The site on this target, the oxidative damage protection protein of Pseudomonadota, poses a mixed chemical problem. Its loops present proline, tyrosine and leucine close to both acidic and basic side chains, so a binder has to cover nonpolar surface without burying unpaired charges.

Target sequence: MHTKIMCQHLGSLQTRFDEPPYPGKIGKVVLQYISQEAWQLWLEEQTKLINENRLSPLEHDDRKQLEQKLIHYLGLAGYLDEIQQK

Starting nanobody: EVQLQASGGGLVQAGGSLRLSCAASRSLSSFYLAGWYRQAPGKQRELVASISYQGYTKYPDSVKGRFAISRDNAENTVYLQMNSLKPEDTAVYYCNTEDEDEEEFWGQGTQVTVSS

Backbone model:
């Protein structure tokens, strides 16, 4: 049984998540709008960002910086604003 | 409220191994970070291992290569595998987590004693 969604990043039907791949509000938005395939592309981009900027995902400020890049990369700002307004 | 239960400590000879467990009352998928700290008498609490939601890990040089942190979502537990133990590893070990609101939760400690 393969469940598909219209992935808002890739613009096509792709594999949906069964569980959020990230905690909190970001995870909820990704579960609803973003495919596994798009998330994998983000993980590859995240690795580049970590290496290029010498970031540590375990440090609070660096994690927040990576989260902003995630939001930009996958185009989540509008969806996150909708959750906050509700 | 999140409850963390640390266990697995005890007395072990130098060169031995122990595996600490930290069972969480809430799903591990709710936390950005989990970690282990230790505190020996008269010393400040120090980081021993941390693991991010995505599996990135960090260790201080004093334990790198000997200790390994992991998580098991099916058991809702964070582990610390401690190998090649030394007397200087003797301490109370504490686990902690940090949630999406950056609130930290701490478990009660478990005593690890390494005899020479």
């Amino acid at each position: 049984m393969h469940t598909k969604i219209m992935c808002q990043h890739l613009g096509s039907l792709q594999t949906r998540f069964d569980e959020p791949p990230y905690p909190g509000k970001i995870g909820k938005v990704v579960l609803q709008y973003i495919s596994q395939e798009a998330w994998q592309l983000w993980l590859e981009e995240q690795t580049k960002l970590i290496n290029e900027n010498r970031l540590s995902p375990l440090e609070h400020d660096d994690r927040k910086q990576l989260e902003q890049k995630l939001i930009h990369y996958l185009g989540l700002a509008g969806y996150l604003d909708e959750i906050q307004q509700k | 409220e999140v409850q963390l239960q640390a266990s697995g400590g005890g007395l072990v000879q130098a060169g031995g191994s122990l595996r600490l467990s930290c069972a969480a009352s809430r799903s591990l998928s709710s936390f950005y970070l989990a970690g282990w700290y230790r505190q020996a008498p008269g010393k400040q609490r120090e980081l021993v291992a941390s693991i991010s939601y995505q599996g990135y890990t960090k260790y201080p040089d004093s334990v790198k290569g000997r200790f390994a942190i992991s998580r098991d979502n099916a058991e809702n537990t964070v582990y610390l595998q401690m190998n090649s133990l030394k007397p200087e590893d003797t301490a109370v070990y504490y686990c902690n987590t940090e949630d999406e609101d950056e609130e930290e939760f701490w478990g009660q400690g478990t005593q690890v004693t390494v005899s020479s």

All structures and changes in binding here come from computation, not measurement. Numbering runs sequentially along each chain rather than by an antibody scheme. Residues belong to the binder unless marked as the target's. Each mutant is made from the template, the best design so far, and compared with it.

## Mutant 1

Here is the call for Phe31→Ile + Ser52→Trp: predicted binding is down. In the template, Phe31 grazes target Pro23 and Ser52 rests against target Leu58. The mutant cannot be placed reliably. Tryptophan may be too large for the serine's space, but neither replacement is tested alone.

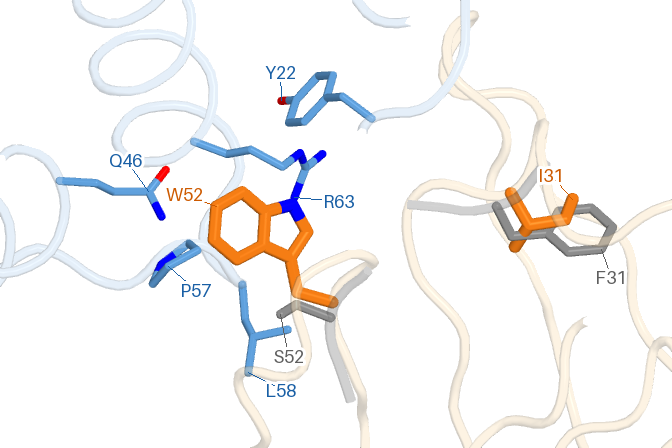
Ser52→Trp and Phe31→Ile near target Tyr22, Pro57 and Leu58, with old side chains gray, new ones orange and target residues blue. The close-ups each come from a single predicted structure, whose polar contacts are dashed; a bond that most other predictions lack is treated as absent in the text.

## Mutant 2

Relative to the template, Tyr32→Trp + Glu98→His + Glu102→Asp makes the modelled interaction neither stronger nor weaker. In CDR1, Trp32 gives up target Tyr22, Pro23 and a hydrogen bond to target Glu67, and takes over target Leu58 from Leu33. In CDR3, His98 loses the salt bridge to target Arg63, but Asp102 switches to that arginine from target Lys64, perhaps compensating.

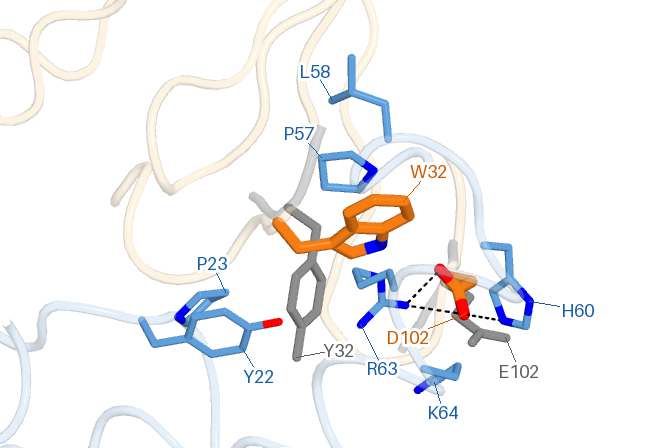
Tyr32→Trp and Glu102→Asp near target Leu58, His60, Arg63 and Lys64.

## Mutant 3

Under Ser30→Ala + Ser50→Gly + Tyr53→Phe, predicted binding is essentially unaffected. Both serines are peripheral. In CDR2, Phe53 loses a hydrogen bond to the backbone of target Pro20 but still covers target Pro21, Tyr22 and Pro23, suggesting that the ring matters more than its hydroxyl.

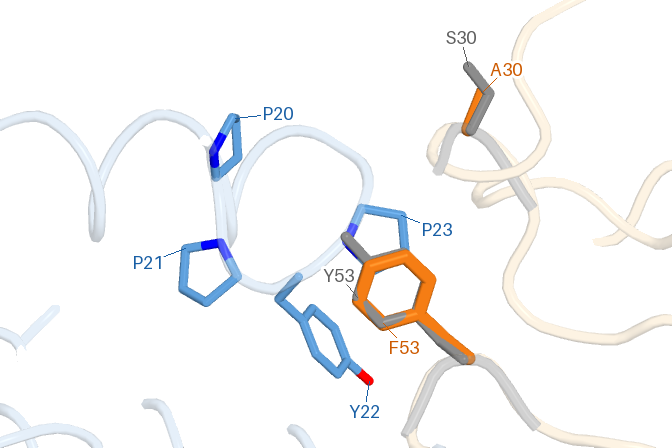
Tyr53→Phe and Ser30→Ala beside target Pro20 through Pro23.

## Mutant 4

Tyr32→Leu + Tyr53→Phe + Gln54→Phe registers as no computed change from the template. Hydrogen bonds to target Glu67, Pro20 and Gln46 disappear, while Phe54 lies against target Tyr22, Leu43 and Gln46. Added nonpolar contact may offset the polar losses.

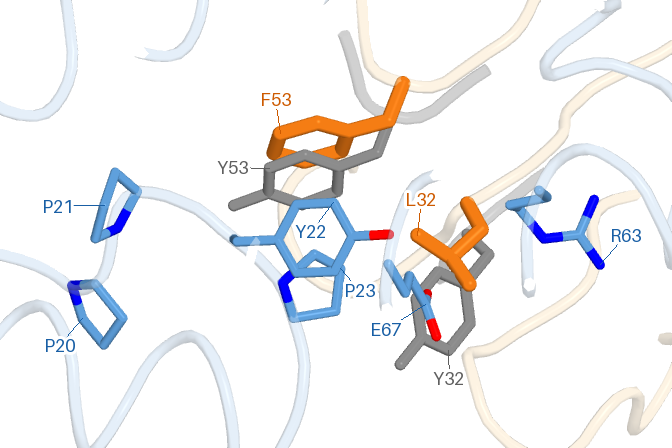
Tyr32→Leu and Tyr53→Phe near target Tyr22, Pro23 and Arg63.

## Mutant 5

Lys58→Arg + Glu102→Gly does essentially nothing to predicted binding. Arg58 preserves the CDR2 salt bridge with target Glu59. Gly102 forfeits bonds to target His60 and Lys64, although the Glu100 backbone picks up a hydrogen bond to that lysine.

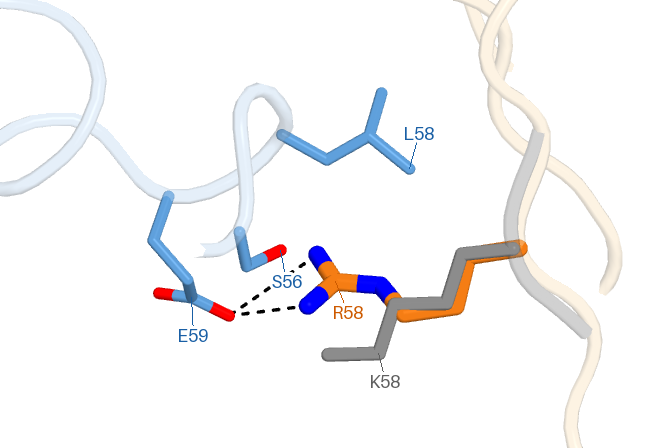
Lys58→Arg beside target Ser56, Leu58 and Glu59.

## Mutant 6

The call for Tyr56→Gly + Thr57→Leu is that predicted binding is down. Tyr56 in CDR2 covers target Ile50 and Pro57, whereas Thr57 only brushes target Leu58. No dependable complex emerges, so loss of the ring is a plausible but unconfirmed cause.

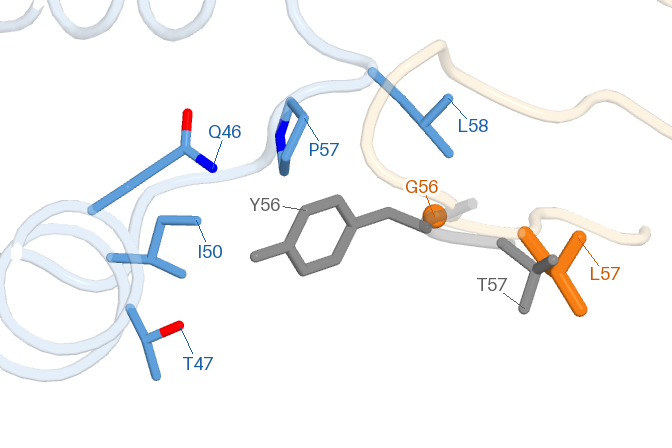
Tyr56→Gly and Thr57→Leu near target Ile50, Pro57 and Leu58.

## Mutant 7

Compared with the template, Ser29→Ile + Tyr53→Thr + Gln54→Lys makes the modelled interaction weaker. It removes the ring lying on target Pro21 through Pro23 and the amide bonded to target Gln46. Threonine probably covers that loop poorly, though the mutant's position is uncertain.

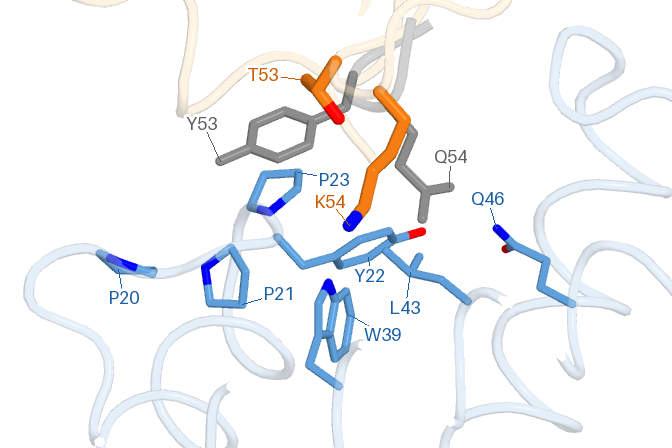
Tyr53→Thr and Gln54→Lys, laid onto the template's pose, near target Tyr22, Pro23 and Gln46.

## Mutant 8

Under Tyr32→Lys, predicted binding is better, and this becomes the template. A salt bridge replaces the hydrogen bond to target Glu67, and contact with target Pro23 persists. The charge pair apparently outweighs both the lost aromatic packing and the nearby positive charge of target Lys64.

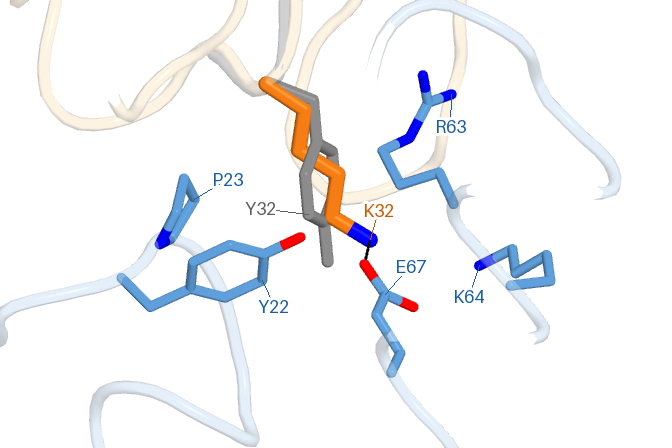
Tyr32→Lys among target Pro23, Lys64 and Glu67.

## Mutant 9

Glu100→Gln comes out as no predicted change from the template. The amide keeps contact with target Gly24 and adds target Pro23. Glu100 has no salt bridge to lose, which may explain why its charge is dispensable.

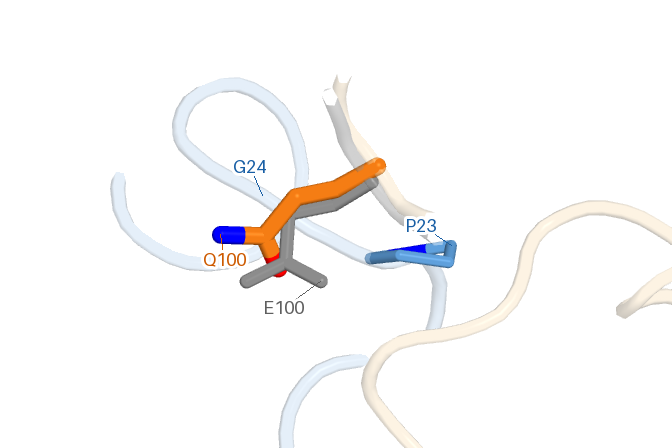
Glu100→Gln beside target Pro23 and Gly24.

## Mutant 10

What Lys32→Phe + Lys58→Asn does to predicted binding is reduce it sharply. The partners of target Glu67 and Glu59 vanish together, and no convincing binding geometry remains. Losing both salt bridges is the likely cause, though their shares cannot be separated.

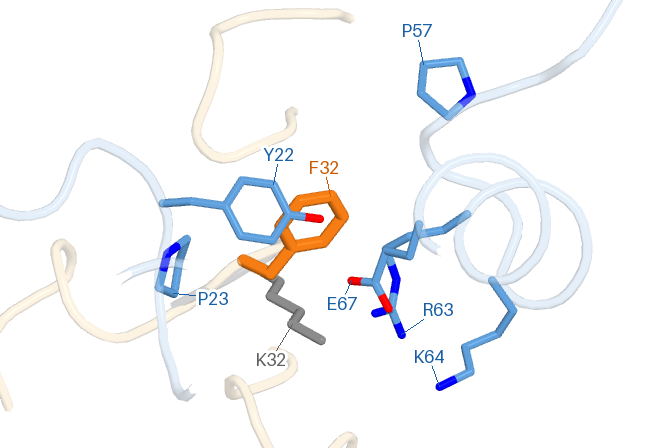
Lys32→Phe near target Pro23, Arg63 and Glu67.

## Mutant 11

For Lys32→Gln + Tyr53→Phe + Glu100→Leu, the computed call is that binding is down. Gln32 hydrogen-bonds to target Arg63 instead of pairing with target Glu67, and Glu102 loses its bridge to target Lys64. Phe53 keeps its contacts and Leu100 meets target Pro23, so suspicion falls on the missing charge pairs.

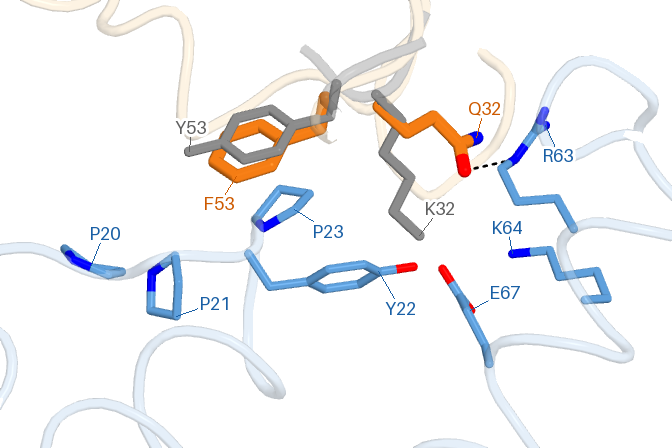
Tyr53→Phe and Lys32→Gln near target Tyr22, Arg63 and Glu67.

## Mutant 12

Relative to the template, Tyr53→Phe + Lys58→Arg makes the predicted interaction stronger, and both replacements carry forward. Phe53 covers the same loop, where the template's tyrosine no longer makes a hydrogen bond. Arg58 keeps its salt bridge, adds packing against target Glu59 and hydrogen-bonds to target Ser56. Its broader guanidinium group may help, but both replacements also appear in earlier neutral mutants, so context seems to matter.

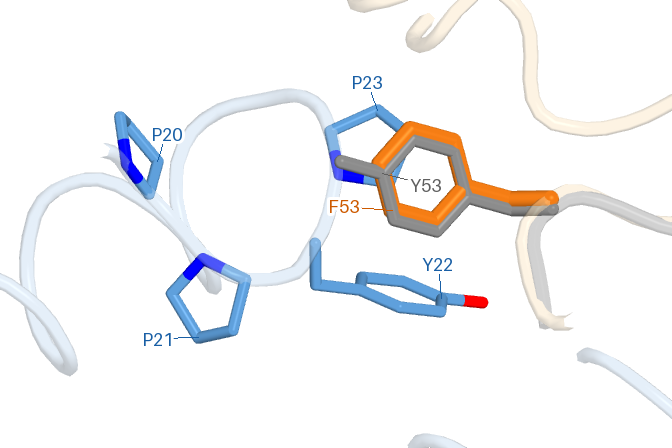
Tyr53→Phe against target Pro21, Tyr22 and Pro23.

## Mutant 13

Under Lys32→Tyr + Arg58→Gln, modelled binding is far worse. Tyr32 nestles against target Tyr22, Pro23, Arg63 and Glu67, while Gln58 scarcely reaches target Leu58 and Glu59. Both salt bridges are gone again, and aromatic packing seems unable to substitute.

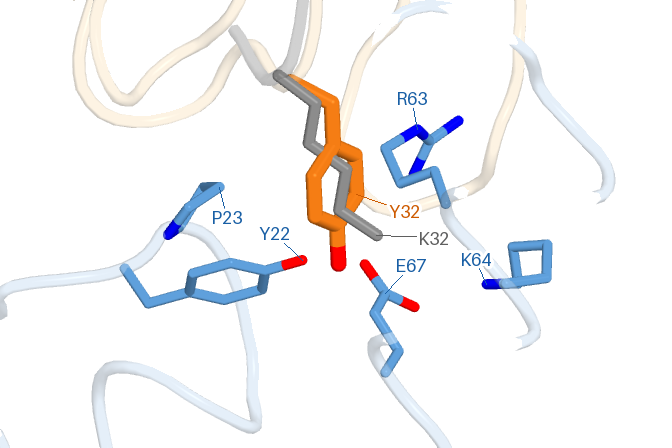
Lys32→Tyr among target Tyr22, Pro23, Arg63 and Glu67.

## Mutant 14

Tyr56→Arg + Glu98→Thr registers as a large predicted regression from the template. A charge replaces the ring on nonpolar target Ile50 and Pro57, and target Arg63 loses its acidic partner. Either could be costly, and the complex is too uncertain to tell.

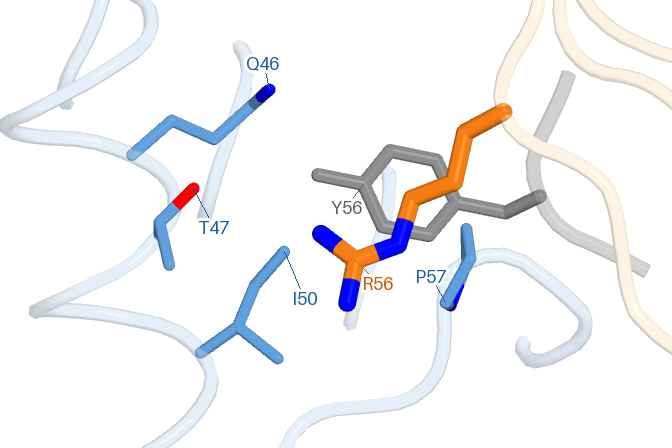
Tyr56→Arg near target Gln46, Ile50 and Pro57.

## Mutant 15

Ser29→Met + Ser52→Leu + Phe53→Tyr greatly reduces expected binding. There is no trustworthy arrangement to inspect. Tyr53 is tolerated in earlier templates, while this is the second setback involving a larger residue 52, which suggests crowding near target Pro57 and Leu58.

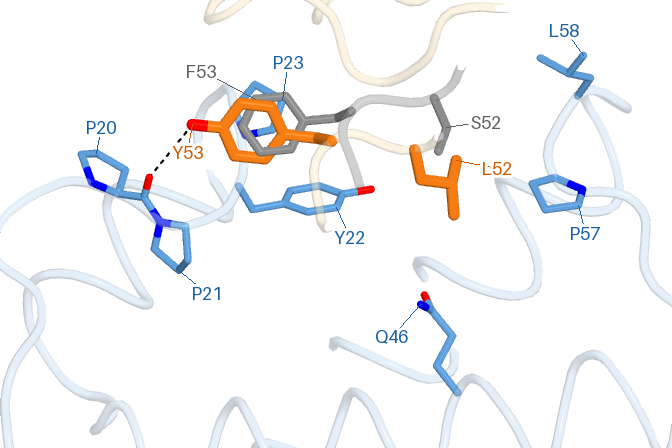
Phe53→Tyr and Ser52→Leu near target Tyr22, Pro57 and Leu58.

## Mutant 16

Here is the call for Ser29→Lys + Leu33→Val + Gln54→Leu: predicted binding is up, and all three enter the template. Lys29 turns a marginal CDR1 position into a salt bridge with target Glu19. Leu54 trades the hydrogen bond to target Gln46 for nonpolar contact with target Tyr22, and the shorter Val33 draws back from target Leu58. Glu100 also gains a hydrogen bond to the backbone of target Gly24. No single replacement can take the credit.

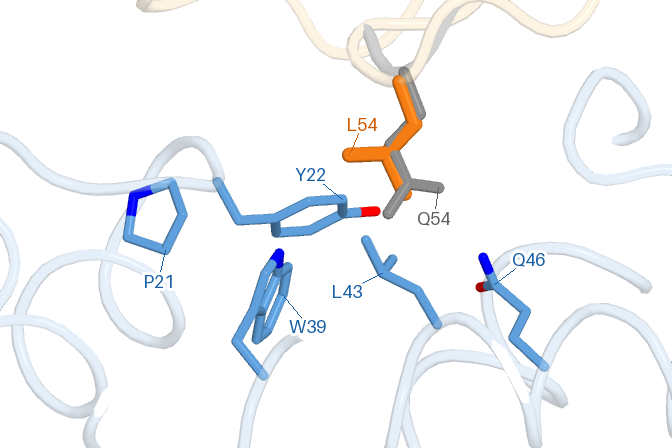
Gln54→Leu near target Tyr22, Leu43 and Gln46.

## Mutant 17

Glu102→Gly makes the computed interaction neither stronger nor weaker, so the template stays. The hydrogen bond to target His60 and the salt bridge to target Lys64 are lost. In possible compensation, Glu98 bonds to that histidine, and Lys32 no longer sits close to the target lysine.

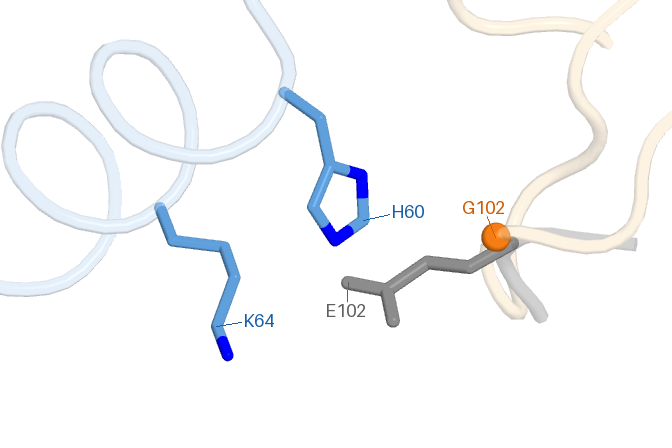
Glu102→Gly beside target His60 and Lys64.

## The resulting design

The best design is mutant 16, carrying Ser29→Lys + Tyr32→Lys + Leu33→Val + Tyr53→Phe + Gln54→Leu + Lys58→Arg. It is predicted to bind far better than the start, with moderate confidence in the modelled interface.

Final sequence: EVQLQASGGGLVQAGGSLRLSCAASRSLKSFKVAGWYRQAPGKQRELVASISFLGYTRYPDSVKGRFAISRDNAENTVYLQMNSLKPEDTAVYYCNTEDEDEEEFWGQGTQVTVSS

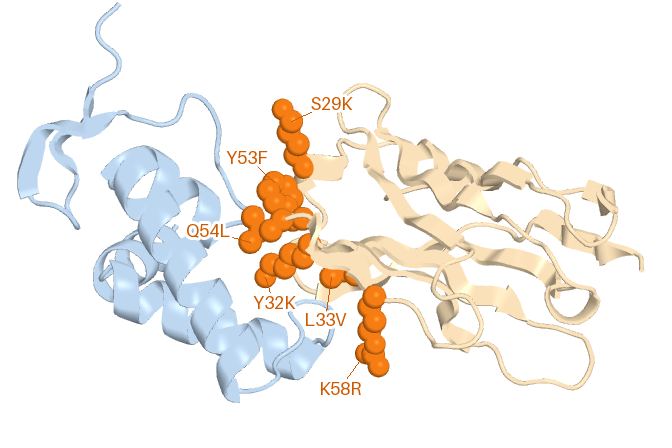
The final complex, with the target pale blue, the binder pale orange and side chains that differ from the start as orange spheres.

## What this target wants

The predictions favor positive side chains facing the target's glutamates: Lys32 for target Glu67, Arg58 for target Glu59 and Lys29 for target Glu19. Only the benefit of Lys32 is shown in isolation. They also favor nonpolar cover, with Phe53 on target Pro21 through Pro23, Leu54 on target Tyr22 and Tyr56 on target Ile50 and Pro57. An acidic partner for target Arg63, here Glu98, seems worth keeping, whereas the charges at binder positions 100 and 102 are individually dispensable.

The predictions disfavor neutralizing binder positions 32 and 58 together. With less certainty, because other replacements accompany each case, they also argue against enlarging Ser52 or removing the aromatic ring at binder position 53 or 56.